Side-chain replacements in an antibody Fv against a Paenibacillus WYL domain-containing protein

The target is a WYL domain-containing protein from Paenibacillus, possibly just one domain of it: MEKLLGQVIEIIYEDKAGNITQRRIEVLGLKGGLLRAGCLATGSPRMFRVERILAWQPVKGRRAG

The starting Fv, with residues numbered sequentially along each chain: VH: EVQLVQSGAEVKKPGESLRISCKGSGYNFTKANTEWVRQMPGKGLEWMGDILPFFGAITYSPSFQGHVTISADKSISTAYLQWSSLKASDTAMYYCARSGISDDEYETYWGQGTLVTVSS VL: DIVMTQTPLSLPVTPGEPASISCKSSQSLYDPWINEDQLTWYLQKPGQSPQLLIYWASKRASGVPDRFSGSGSGTDFTLKISRVEAEDVGVYYCQNILSDPITFGQGTKLEIK

The two are predicted to dock like this:
Amino acid sequence: MEKLLGQVIEIIYEDKAGNITQRRIEVLGLKGGLLRAGCLATGSPRMFRVERILAWQPVKGRRAG
Amino acid sequence: EVQLVQSGAEVKKPGESLRISCKGSGYNFTKANTEWVRQMPGKGLEWMGDILPFFGAITYSPSFQGHVTISADKSISTAYLQWSSLKASDTAMYYCARSGISDDEYETYWGQGTLVTVSS
Amino acid sequence: DIVMTQTPLSLPVTPGEPASISCKSSQSLYDPWINEDQLTWYLQKPGQSPQLLIYWASKRASGVPDRFSGSGSGTDFTLKISRVEAEDVGVYYCQNILSDPITFGQGTKLEIK
């Protein structure tokens, strides 16, 4: 119910080619059908189409950085 | 075909509760934002907030936080706007809308509006 | 909160003539994630729901006639109608879609004089 911004979550993502991957990300924004994320390993920004996220769950106690 | 169909007009008295609805079809309702917009008689558009049901994420405009409740029922693809105690100043047209990026373009679809009249 | 200011608020126009509406935001609407300005324009015709005209400052929505064009960046945006037609009557709104709370301009009422 509260904001997802700043939380670390896991997502299952299906790209346009149909490849399914599991990713751990920091939520930086959630607007207009896009999830804007930080990569925990590199800090590189990434956008995900919400329509292609198959599942998600929170990650206990994790922070970016 | 994308459609947002809102519940019918309401005539209420101050202090009464009310919940109005917005049913989305022709798209994945659960993974799209549904927004609520107020238009007071003769006035402009005011964003009230939105919901993204997939994450359970709700955002309110500061002007409306604490005054209305936004919710959704994913099983019937329906968003709700709710007052616990209406005031005469809640008299307005209320729109729901679905906005966001689809196929690298921005799209919007609006409900037909629900007129709420609150008077003694 | 990003304040959106439209001018003029009332715009009487003779059919066939151009029209121009200014929208200024209190903060830049540039979104570096998508390299676009997050500014939309709507038309609300009398008795109707709003309809999208322009998104990302300059992109026409599907089905919108090419006499409508949007321009500008950062904090200053303009909607132009090259030749006004009777069906263009209504209230025009600009909207911030960059950040919450989402905000609209006050509206510009376009009418035939």
């Amino acid at each position: 119910m509260e904001k997802l911004l700043g939380q670390v979550i896991e997502i299952i993502y299906e790209d346009k080619a149909g490849n399914i991957t599991q990713r751990r990300i920091e939520v930086l924004g959630l607007k207009g059908g896009l999830l804007r994320a930080g990569c925990l390993a590199t800090g590189s920004p990434r956008m995900f189409r919400v329509e292609r996220i198959l599942a998600w769950q929170p990650v206990k106690g994790r922070r970016a950085g | 075909e994308v459609q947002l169909v809102q519940s019918g007009a309401e005539v209420k008295k101050p202090g009464e509760s009310l919940r109005i609805s917005c049913k989305g079809s022709g798209y994945n309702f659960t993974k799209a934002n549904t927004e609520w917009v107020r238009q007071m008689p003769g006035k402009g558009l005011e964003w009230m907030g939105d919901i993204l049901p997939f994450f359970g994420a709700i955002t309110y405009s500061p002007s409306f936080q604490g005054h209305v409740t936004i919710s959704a029922d994913k099983s019937i693809s329906t968003a709700y706007l709710q007052w616990s105690s209406l005031k005469a100043s809640d008299t307005a047209m209320y729109y729901c809308a679905r906005s966001g990026i689809s196929d690298d373009e921005y799209e919007t679809y609006w409900g037909q509006g629900t007129l709420v009249t609150v008077s003694s | 909160d990003i304040v959106m200011t439209q001018t003029p608020l009332s715009l009487p126009v003779t059919p066939g003539e151009p029209a121009s509406i200014s929208c200024k935001s209190s903060q830049s609407l540039y979104d570096p994630w998508i390299n676009e300005d997050q500014l939309t324009w709507y038309l609300q015709k009398p008795g109707q729901s709003p309809q999208l005209l322009i998104y990302w400052a300059s992109k026409r929505a599907s089905g919108v006639p090419d006499r409508f064009s949007g321009s500008g960046s950062g904090t200053d945006f303009t909607l132009k109608i090259s030749r006004v037609e009777a069906e263009d009557v209504g209230v025009y709104y600009c909207q911030n879609i960059l950040s919450d709370p989402i905000t609209f301009g006050q509206g510009t009422k376009l009418e035939i004089k």

All structures and binding outcomes here come from computed models of the complex, and none is measured.

1. The first candidate is heavy-chain F55L, which is predicted to bind more weakly than the running best, at this point the starting Fv. Phe55 in CDR-H2 rests against a hydrophobic patch formed by target Leu4, Leu30, Leu35, Val50 and Trp56. Leucine still reaches Leu4, Leu30 and Trp56 but loses the others, and neighbouring heavy-chain Leu52 and Phe54 give up some packing too. A new hydrogen bond from heavy-chain Asn33 to the backbone of target Gly33 apparently cannot make up for the poorer filling, so Phe55 stays.

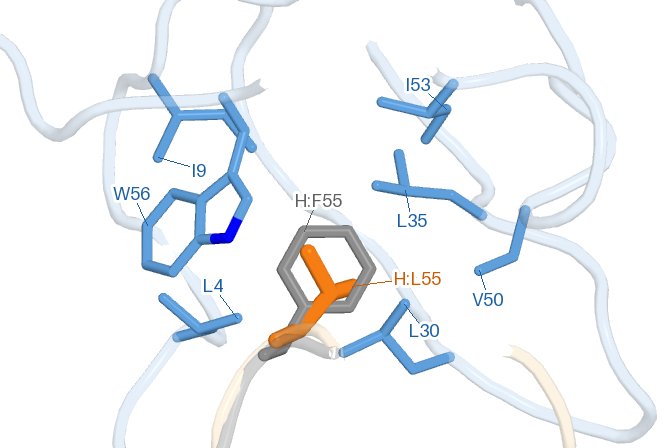
Heavy-chain F55L beside target Leu4, Leu30, Leu35, Val50 and Trp56, with the old side chain in gray, the new one in orange and target residues in blue. The close-ups each come from a single predicted structure, whose polar contacts are dashed; only those that persist from model to model count as bonds in the text.

2. Predicted affinity after heavy-chain N33T with light-chain W33L is about unchanged. In CDR-L1, leucine keeps the tryptophan's contacts with target Arg36, Pro45 and Met47 while losing Leu28 and Arg46. In CDR-H1, threonine only grazes the target, as asparagine does. A salt bridge appears between heavy-chain Asp104 and target Lys16, which may offset the lost packing. Neither replacement is kept.

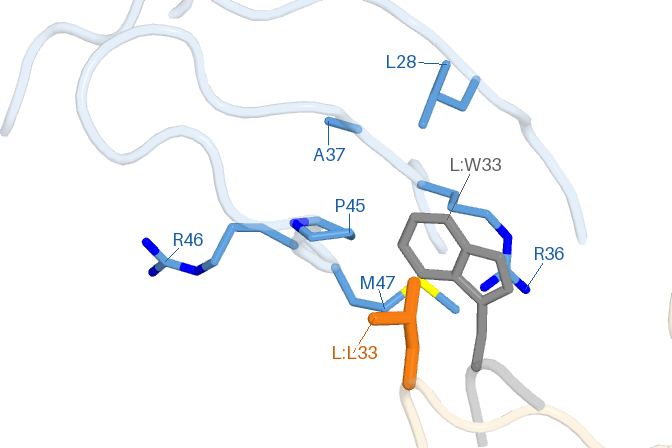
Light-chain W33L with target Leu28, Arg36, Pro45, Arg46 and Met47.

3. Under heavy-chain F55Y, the interface is expected to become much weaker. The complex cannot be modelled reliably, so there are no new contacts to compare. Tyrosine adds only a hydroxyl to the phenylalanine ring, and a reasonable inference is that the target's hydrophobic patch offers that group too little room or no hydrogen-bond partner.

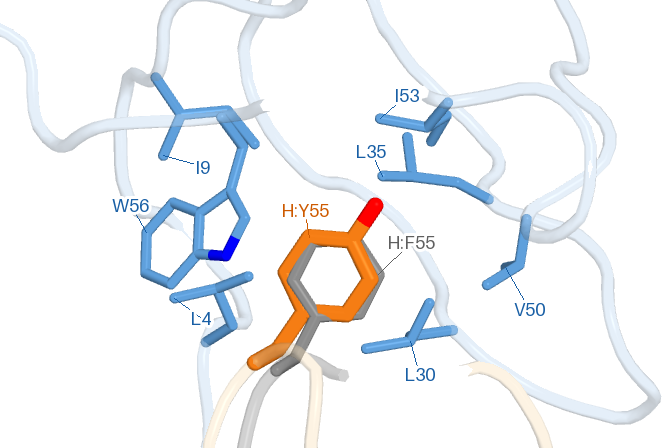
Heavy-chain F55Y with target Leu4, Leu30, Leu35, Val50 and Trp56.

4. With heavy-chain K31L/G56Y applied, predicted binding is greatly reduced. Heavy-chain Lys31 in CDR-H1 normally lies against target Val50 and Glu51 and hydrogen-bonds to the backbone of Ile53, while Gly56 in CDR-H2 just brushes target Met1. Leucine has no side-chain hydrogen-bond donor, and tyrosine adds bulk where there was none. The model gives no dependable placement, and this pair alone cannot show which change matters.

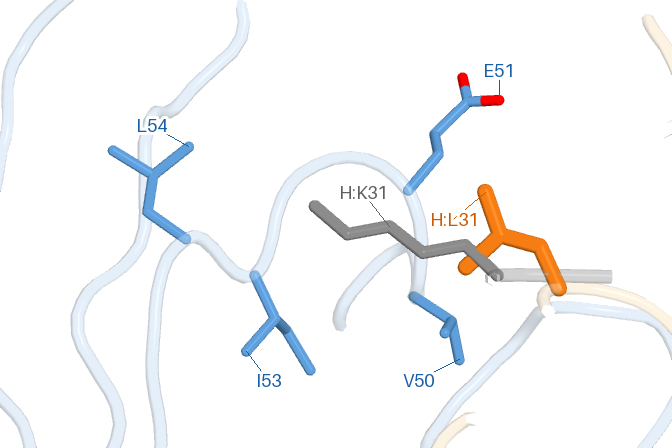
Heavy-chain K31L with target Val50, Glu51, Ile53 and Leu54.

5. The light-chain D31N/I34K variant's affinity is estimated to be far lower than that of the running best. In the unchanged CDR-L1, Asp31 forms a salt bridge with target Arg36, and Ile34 makes a nonpolar contact with target Met47. The replacements remove a negative charge and add a positive one near that arginine. Charge mismatch is a plausible cause, although the modelled complex is too uncertain to confirm it.

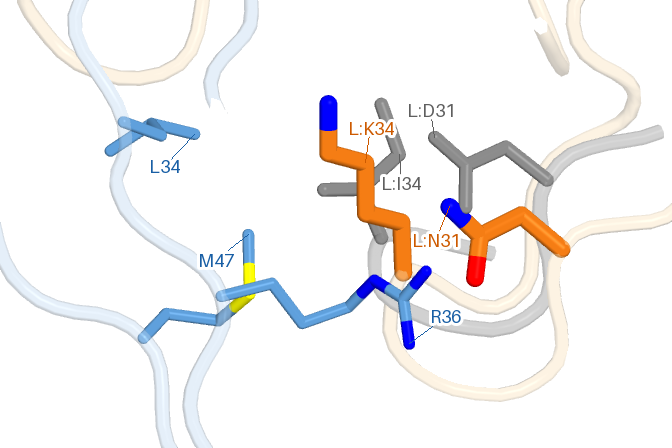
Light-chain D31N/I34K with target Leu34, Arg36 and Met47.

6. Next is light-chain D31W alone, and this binder is predicted to bind far more weakly than the running best. Tryptophan picks up packing against target Leu34 and Met47, but the salt bridge to Arg36 goes, and light-chain Ile34 loses its own contact with Met47. Extra hydrophobic surface seems a poor exchange for the charge pair, so the aspartate remains.

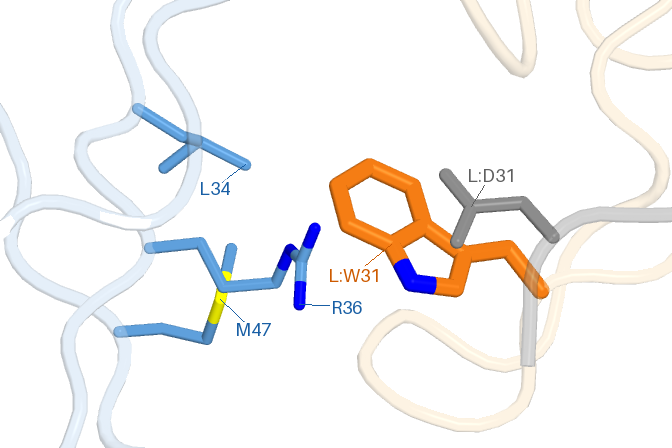
Light-chain D31W with target Leu34, Arg36 and Met47.

7. Computed affinity after heavy-chain F55V is sharply reduced. Valine reaches only target Leu4 and Trp56, dropping the phenylalanine's contacts with Leu30, Leu35 and Val50. It gives up more of the patch than leucine does in candidate 1 and fares worse, which suggests that this position needs reach as well as hydrophobicity.

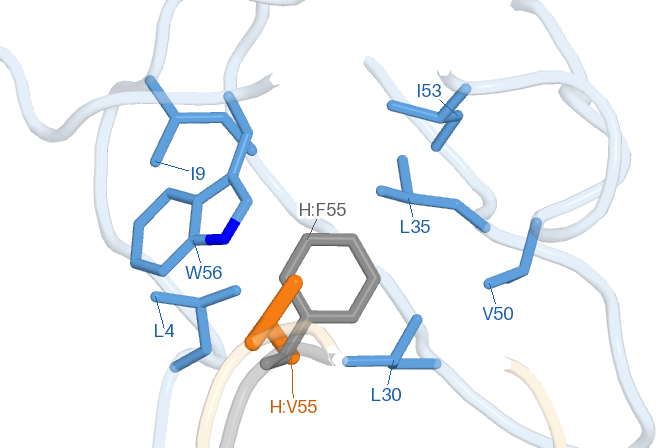
Heavy-chain F55V with target Leu4, Leu30, Leu35, Val50 and Trp56.

8. Under heavy-chain D104W, the modelled interface becomes neither clearly stronger nor weaker. Asp104 in CDR-H3 forms a salt bridge with target Arg49, whereas tryptophan only skims target Met47. This charge pair therefore looks more dispensable than the one removed by the same kind of replacement in candidate 6. With no gain to show, the tryptophan is not adopted.

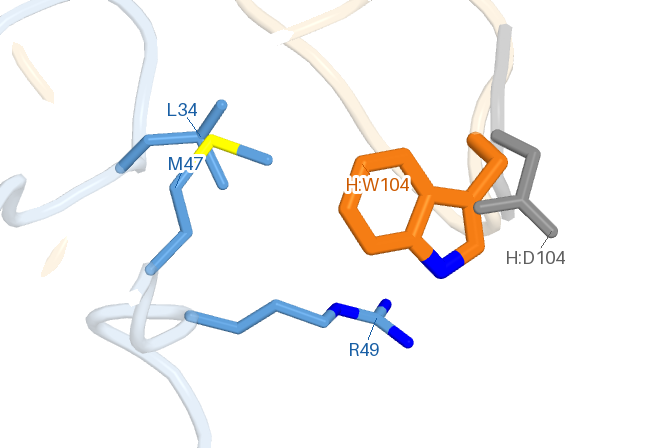
Heavy-chain D104W with target Leu34, Met47 and Arg49.

9. With heavy-chain F54V and light-chain D31S applied, binding is predicted to fall steeply. Phe54 in CDR-H2 lies against target Ile53, Ala55 and Trp56, and its backbone hydrogen-bonds to Trp56. Valine offers much less surface, and serine lacks the charge that light-chain Asp31 presents to target Arg36. No trustworthy structure emerges, and either loss could be responsible.

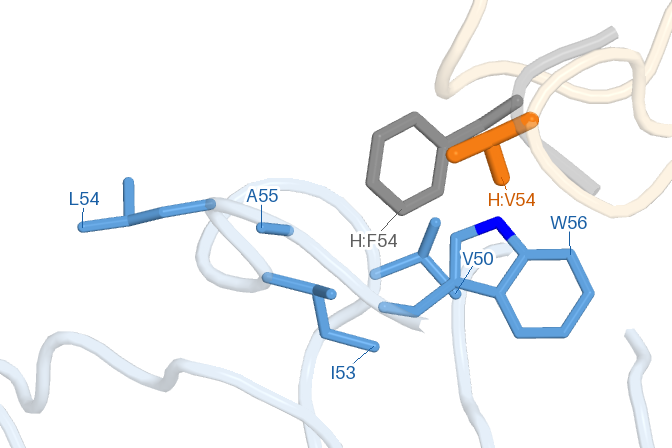
Heavy-chain F54V with target Ile53, Leu54, Ala55 and Trp56.

10. The heavy-chain F54N/S99Y variant's affinity is estimated to be far below that of the running best. Asparagine puts a small polar group where the Phe54 ring meets a nonpolar surface. Ser99 in CDR-H3 makes only glancing contact with target Gly32, and tyrosine might crowd that spot. Both ideas rest on general chemistry, since the binding geometry is unresolved.

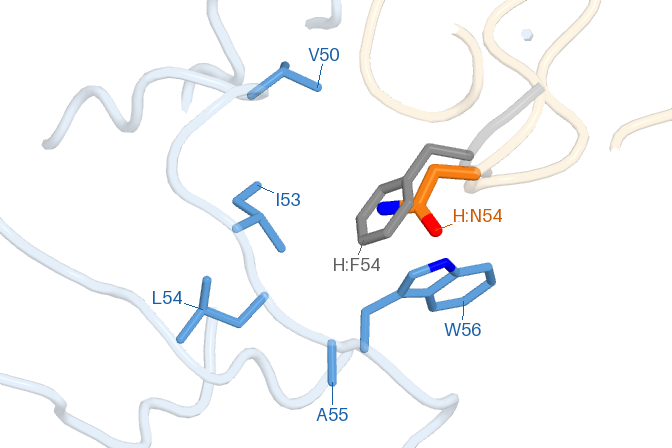
Heavy-chain F54N with target Ile53, Leu54, Ala55 and Trp56.

11. Heavy-chain F54L/F55W comes next, and it is expected to bind much more weakly than the running best. Both CDR-H2 positions remain hydrophobic, but one shrinks and the other grows, and the model finds no convincing arrangement. The surface around target Trp56, which both phenylalanines touch, may demand a particular shape as well as nonpolar character.

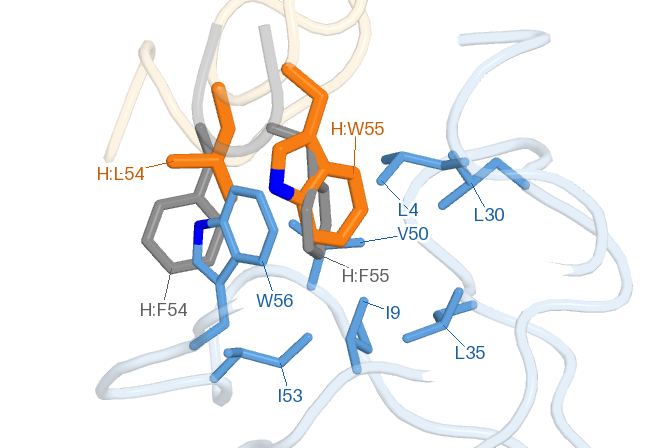
Heavy-chain F54L/F55W with target Leu4, Leu30, Val50, Ile53 and Trp56.

12. Predicted affinity after heavy-chain F54V/F55Y is greatly reduced, again without a reliable complex. The pair removes the ring that covers target Ile53 and Ala55 and brings a hydroxyl to the adjacent hydrophobic patch. F55Y is already very damaging alone, so this says little about valine at position 54. The starting Fv is still the running best.

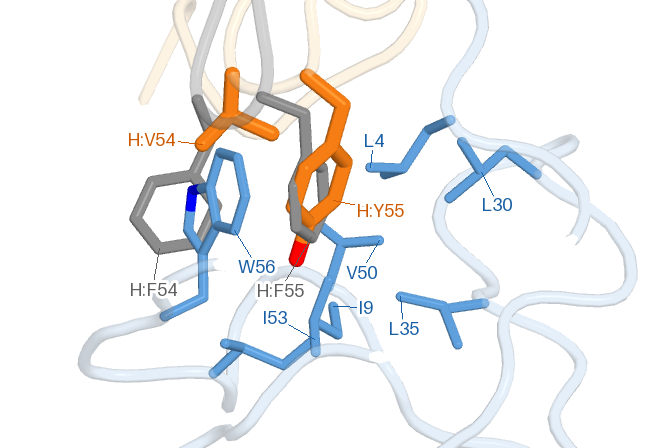
Heavy-chain F54V/F55Y with target Leu4, Leu30, Val50, Ile53 and Trp56.

13. Under heavy-chain L52V, the interface is predicted to become stronger. Leu52 in CDR-H2 touches target Leu30 and Val50, and valine keeps only Leu30, so the contacts do not explain the gain. Possibly the shorter, beta-branched side chain lets the loop carrying both phenylalanines settle more comfortably. L52V is carried forward in the new running best.

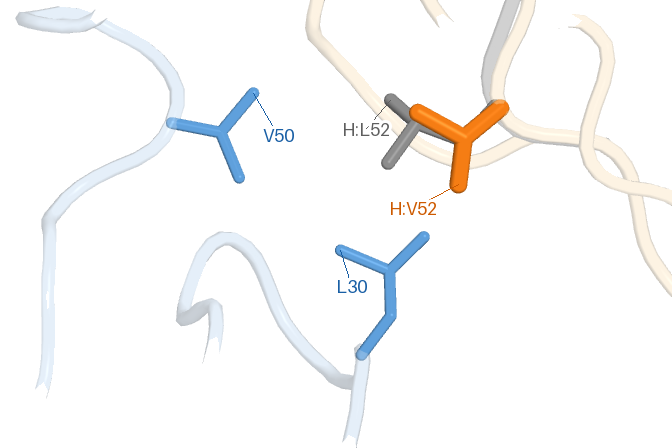
Heavy-chain L52V with target Leu30 and Val50.

14. With heavy-chain K31V/I101T applied, modelled binding is greatly reduced. Val31 still contacts target Val50 and Glu51 but loses the lysine's hydrogen bond to the Ile53 backbone. In CDR-H3, Thr101 preserves the isoleucine's backbone hydrogen bond with target Gly32 and its packing against Leu34, and adds a backbone hydrogen bond to Arg49. Heavy-chain Asp104 meanwhile loses its salt bridge to that arginine. Since that bridge looks dispensable in candidate 8, the missing lysine is a reasonable suspect, but neither replacement is tested alone.

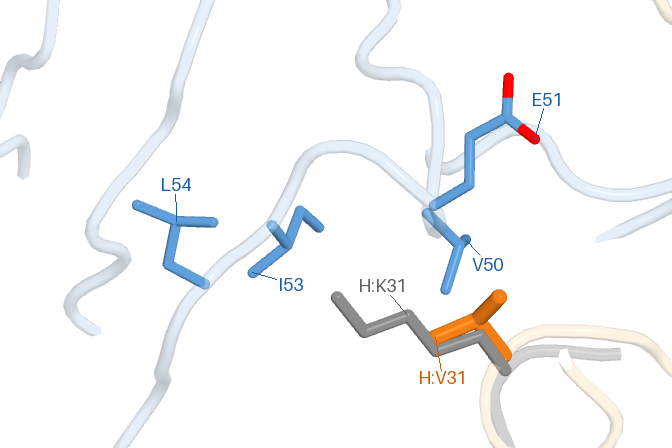
Heavy-chain K31V with target Val50, Glu51, Ile53 and Leu54.

15. For heavy-chain S99N with light-chain I97P, affinity is estimated to be higher than that of the running best. Neither new residue does much directly: Asn99 grazes target Gly32 as serine does, and Pro97 in CDR-L3 gives up the isoleucine's faint contact with target Lys31. Nearby, however, heavy-chain Asn33 gains hydrogen bonds to the backbones of target Leu30 and Gly32 and rests against target Lys31, while light-chain Asp100 loses its salt bridge to that lysine. The benefit may come from a shift in how the loops sit, and it cannot be assigned to either replacement. Both join L52V in the running best.

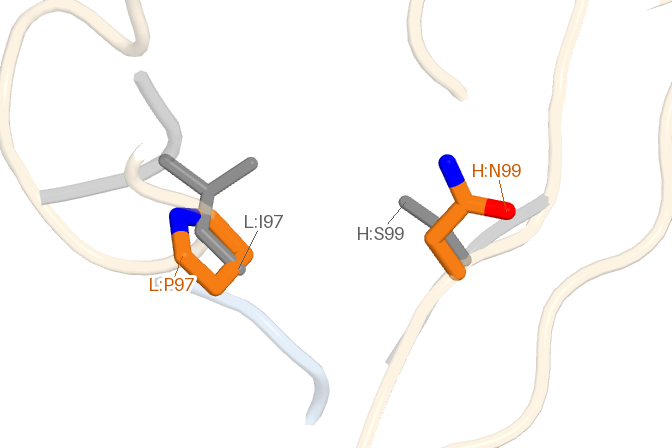
Heavy-chain S99N and light-chain I97P, with no target residue near enough to be drawn.

16. The next candidate, heavy-chain N33E/T59S, is predicted to bind about as strongly as the running best. Asn33 hydrogen-bonds to the backbones of target Leu30, Gly32 and Gly33; glutamate retains only the Gly32 bond, along with packing against target Lys31. Position 59 in CDR-H2 hardly reaches that lysine either way. Heavy-chain Trp47, Asp50 and Ala57 lose packing while light-chain Ile34, Leu98 and Asp100 gain some, so the changes may roughly cancel. The pair is not kept.

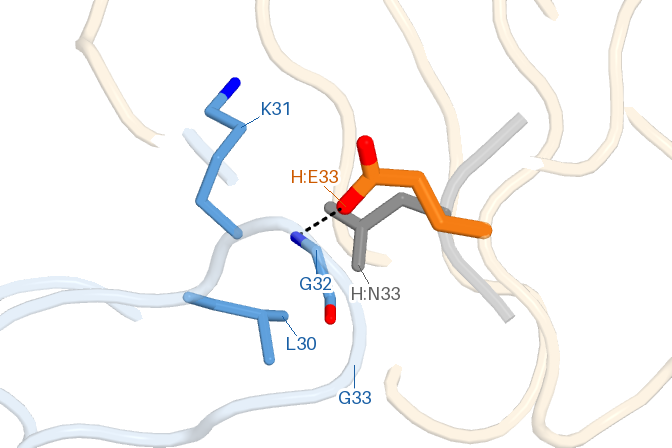
Heavy-chain N33E with target Leu30, Lys31, Gly32 and Gly33.

17. Expected affinity after heavy-chain V52L/A57L is reduced. The restored Leu52 contacts target Leu30 just as valine does, and Leu57 in CDR-H2 adds target Leu30 to the alanine's contact with Leu4. Heavy-chain Asn33, though, loses its hydrogen bonds to the backbones of target Gly32 and Gly33. Added bulk may be disturbing those polar contacts. That fits the preference for valine in candidate 13, although the share due to A57L is unknown, and the running best stands.

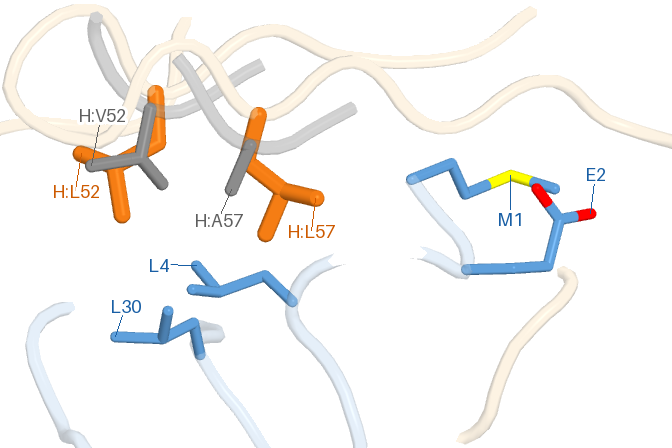
Heavy-chain V52L/A57L with target Met1, Glu2, Leu4 and Leu30.

18. Under heavy-chain G56Y, the computed interface stays about as strong as before. Glycine brushes target Met1 and Glu2, and tyrosine makes equally slight contact with target Trp56 and Gly65. Heavy-chain Ile101 and light-chain Asp100 gain packing against target Arg49 and Lys31 respectively, while heavy-chain Phe54 loses target Ala55. The tyrosine is not kept. Its tolerance here points toward K31L as the problem in candidate 4, though the surrounding sequence has since changed.

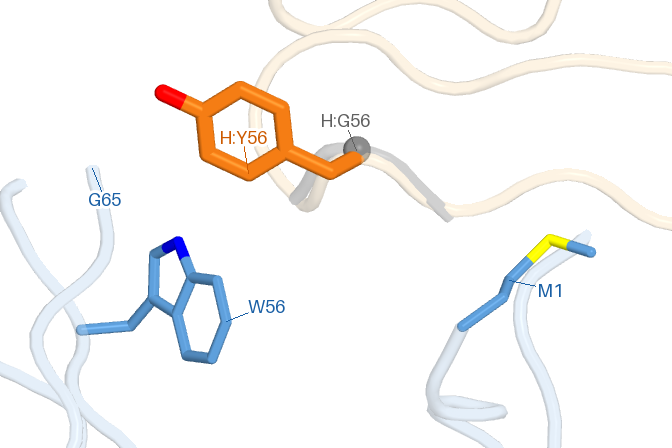
Heavy-chain G56Y with target Met1, Trp56 and Gly65.

The overall best is candidate 15, which carries heavy-chain L52V/S99N and light-chain I97P. It is predicted to bind far better than the starting Fv, and its interface is modelled with confidence.

Its sequence is: VH: EVQLVQSGAEVKKPGESLRISCKGSGYNFTKANTEWVRQMPGKGLEWMGDIVPFFGAITYSPSFQGHVTISADKSISTAYLQWSSLKASDTAMYYCARNGISDDEYETYWGQGTLVTVSS VL: DIVMTQTPLSLPVTPGEPASISCKSSQSLYDPWINEDQLTWYLQKPGQSPQLLIYWASKRASGVPDRFSGSGSGTDFTLKISRVEAEDVGVYYCQNPLSDPITFGQGTKLEIK

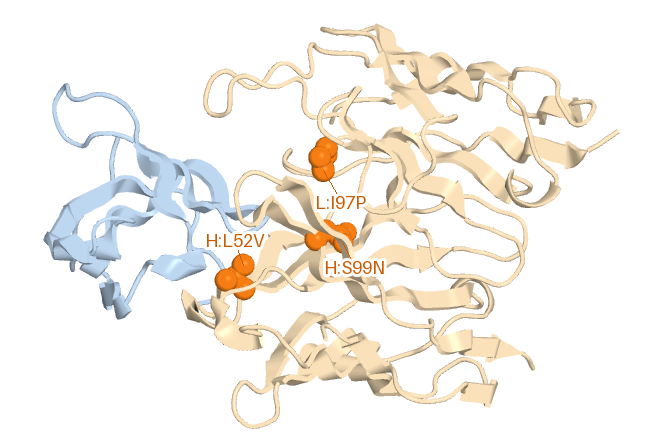
The whole final complex, with the target in pale blue, the binder in pale orange and the side chains that differ from the start as orange spheres.

Against this target, the predictions favor a closely fitted hydrophobic CDR-H2. The clearest preference is for phenylalanine at heavy-chain position 55, against target Leu4, Leu30, Leu35, Val50 and Trp56, where leucine, valine and tyrosine each do worse. Heavy-chain Phe54 also looks worth keeping, although it is only ever replaced alongside something else. At heavy-chain position 52, compact valine is preferred to leucine.

Around that core, the models favor well-placed polar groups: light-chain Asp31 opposite target Arg36, heavy-chain Lys31 bonding to the target Ile53 backbone, and heavy-chain Asn33 reaching the target backbone from Leu30 to Gly33. Of these, only Asp31 is supported by a single replacement, and position 33 accepts other polar residues in the pairs tried. In the best design, target Lys31 pairs with heavy-chain Asp50 amid heavy-chain Trp47 and light-chain Leu98 and Ile102, none of which is varied.

Heavy-chain positions 56 and 104 tolerate a large aromatic residue without predicted benefit, and light-chain Trp33 can shrink to leucine in the one pairing tried. The predictions argue against shrinking or adding polarity to the CDR-H2 phenylalanines, removing the negative charge facing target Arg36, adding bulk beside target Leu30 and, less certainly, trading heavy-chain Lys31 for a nonpolar side chain.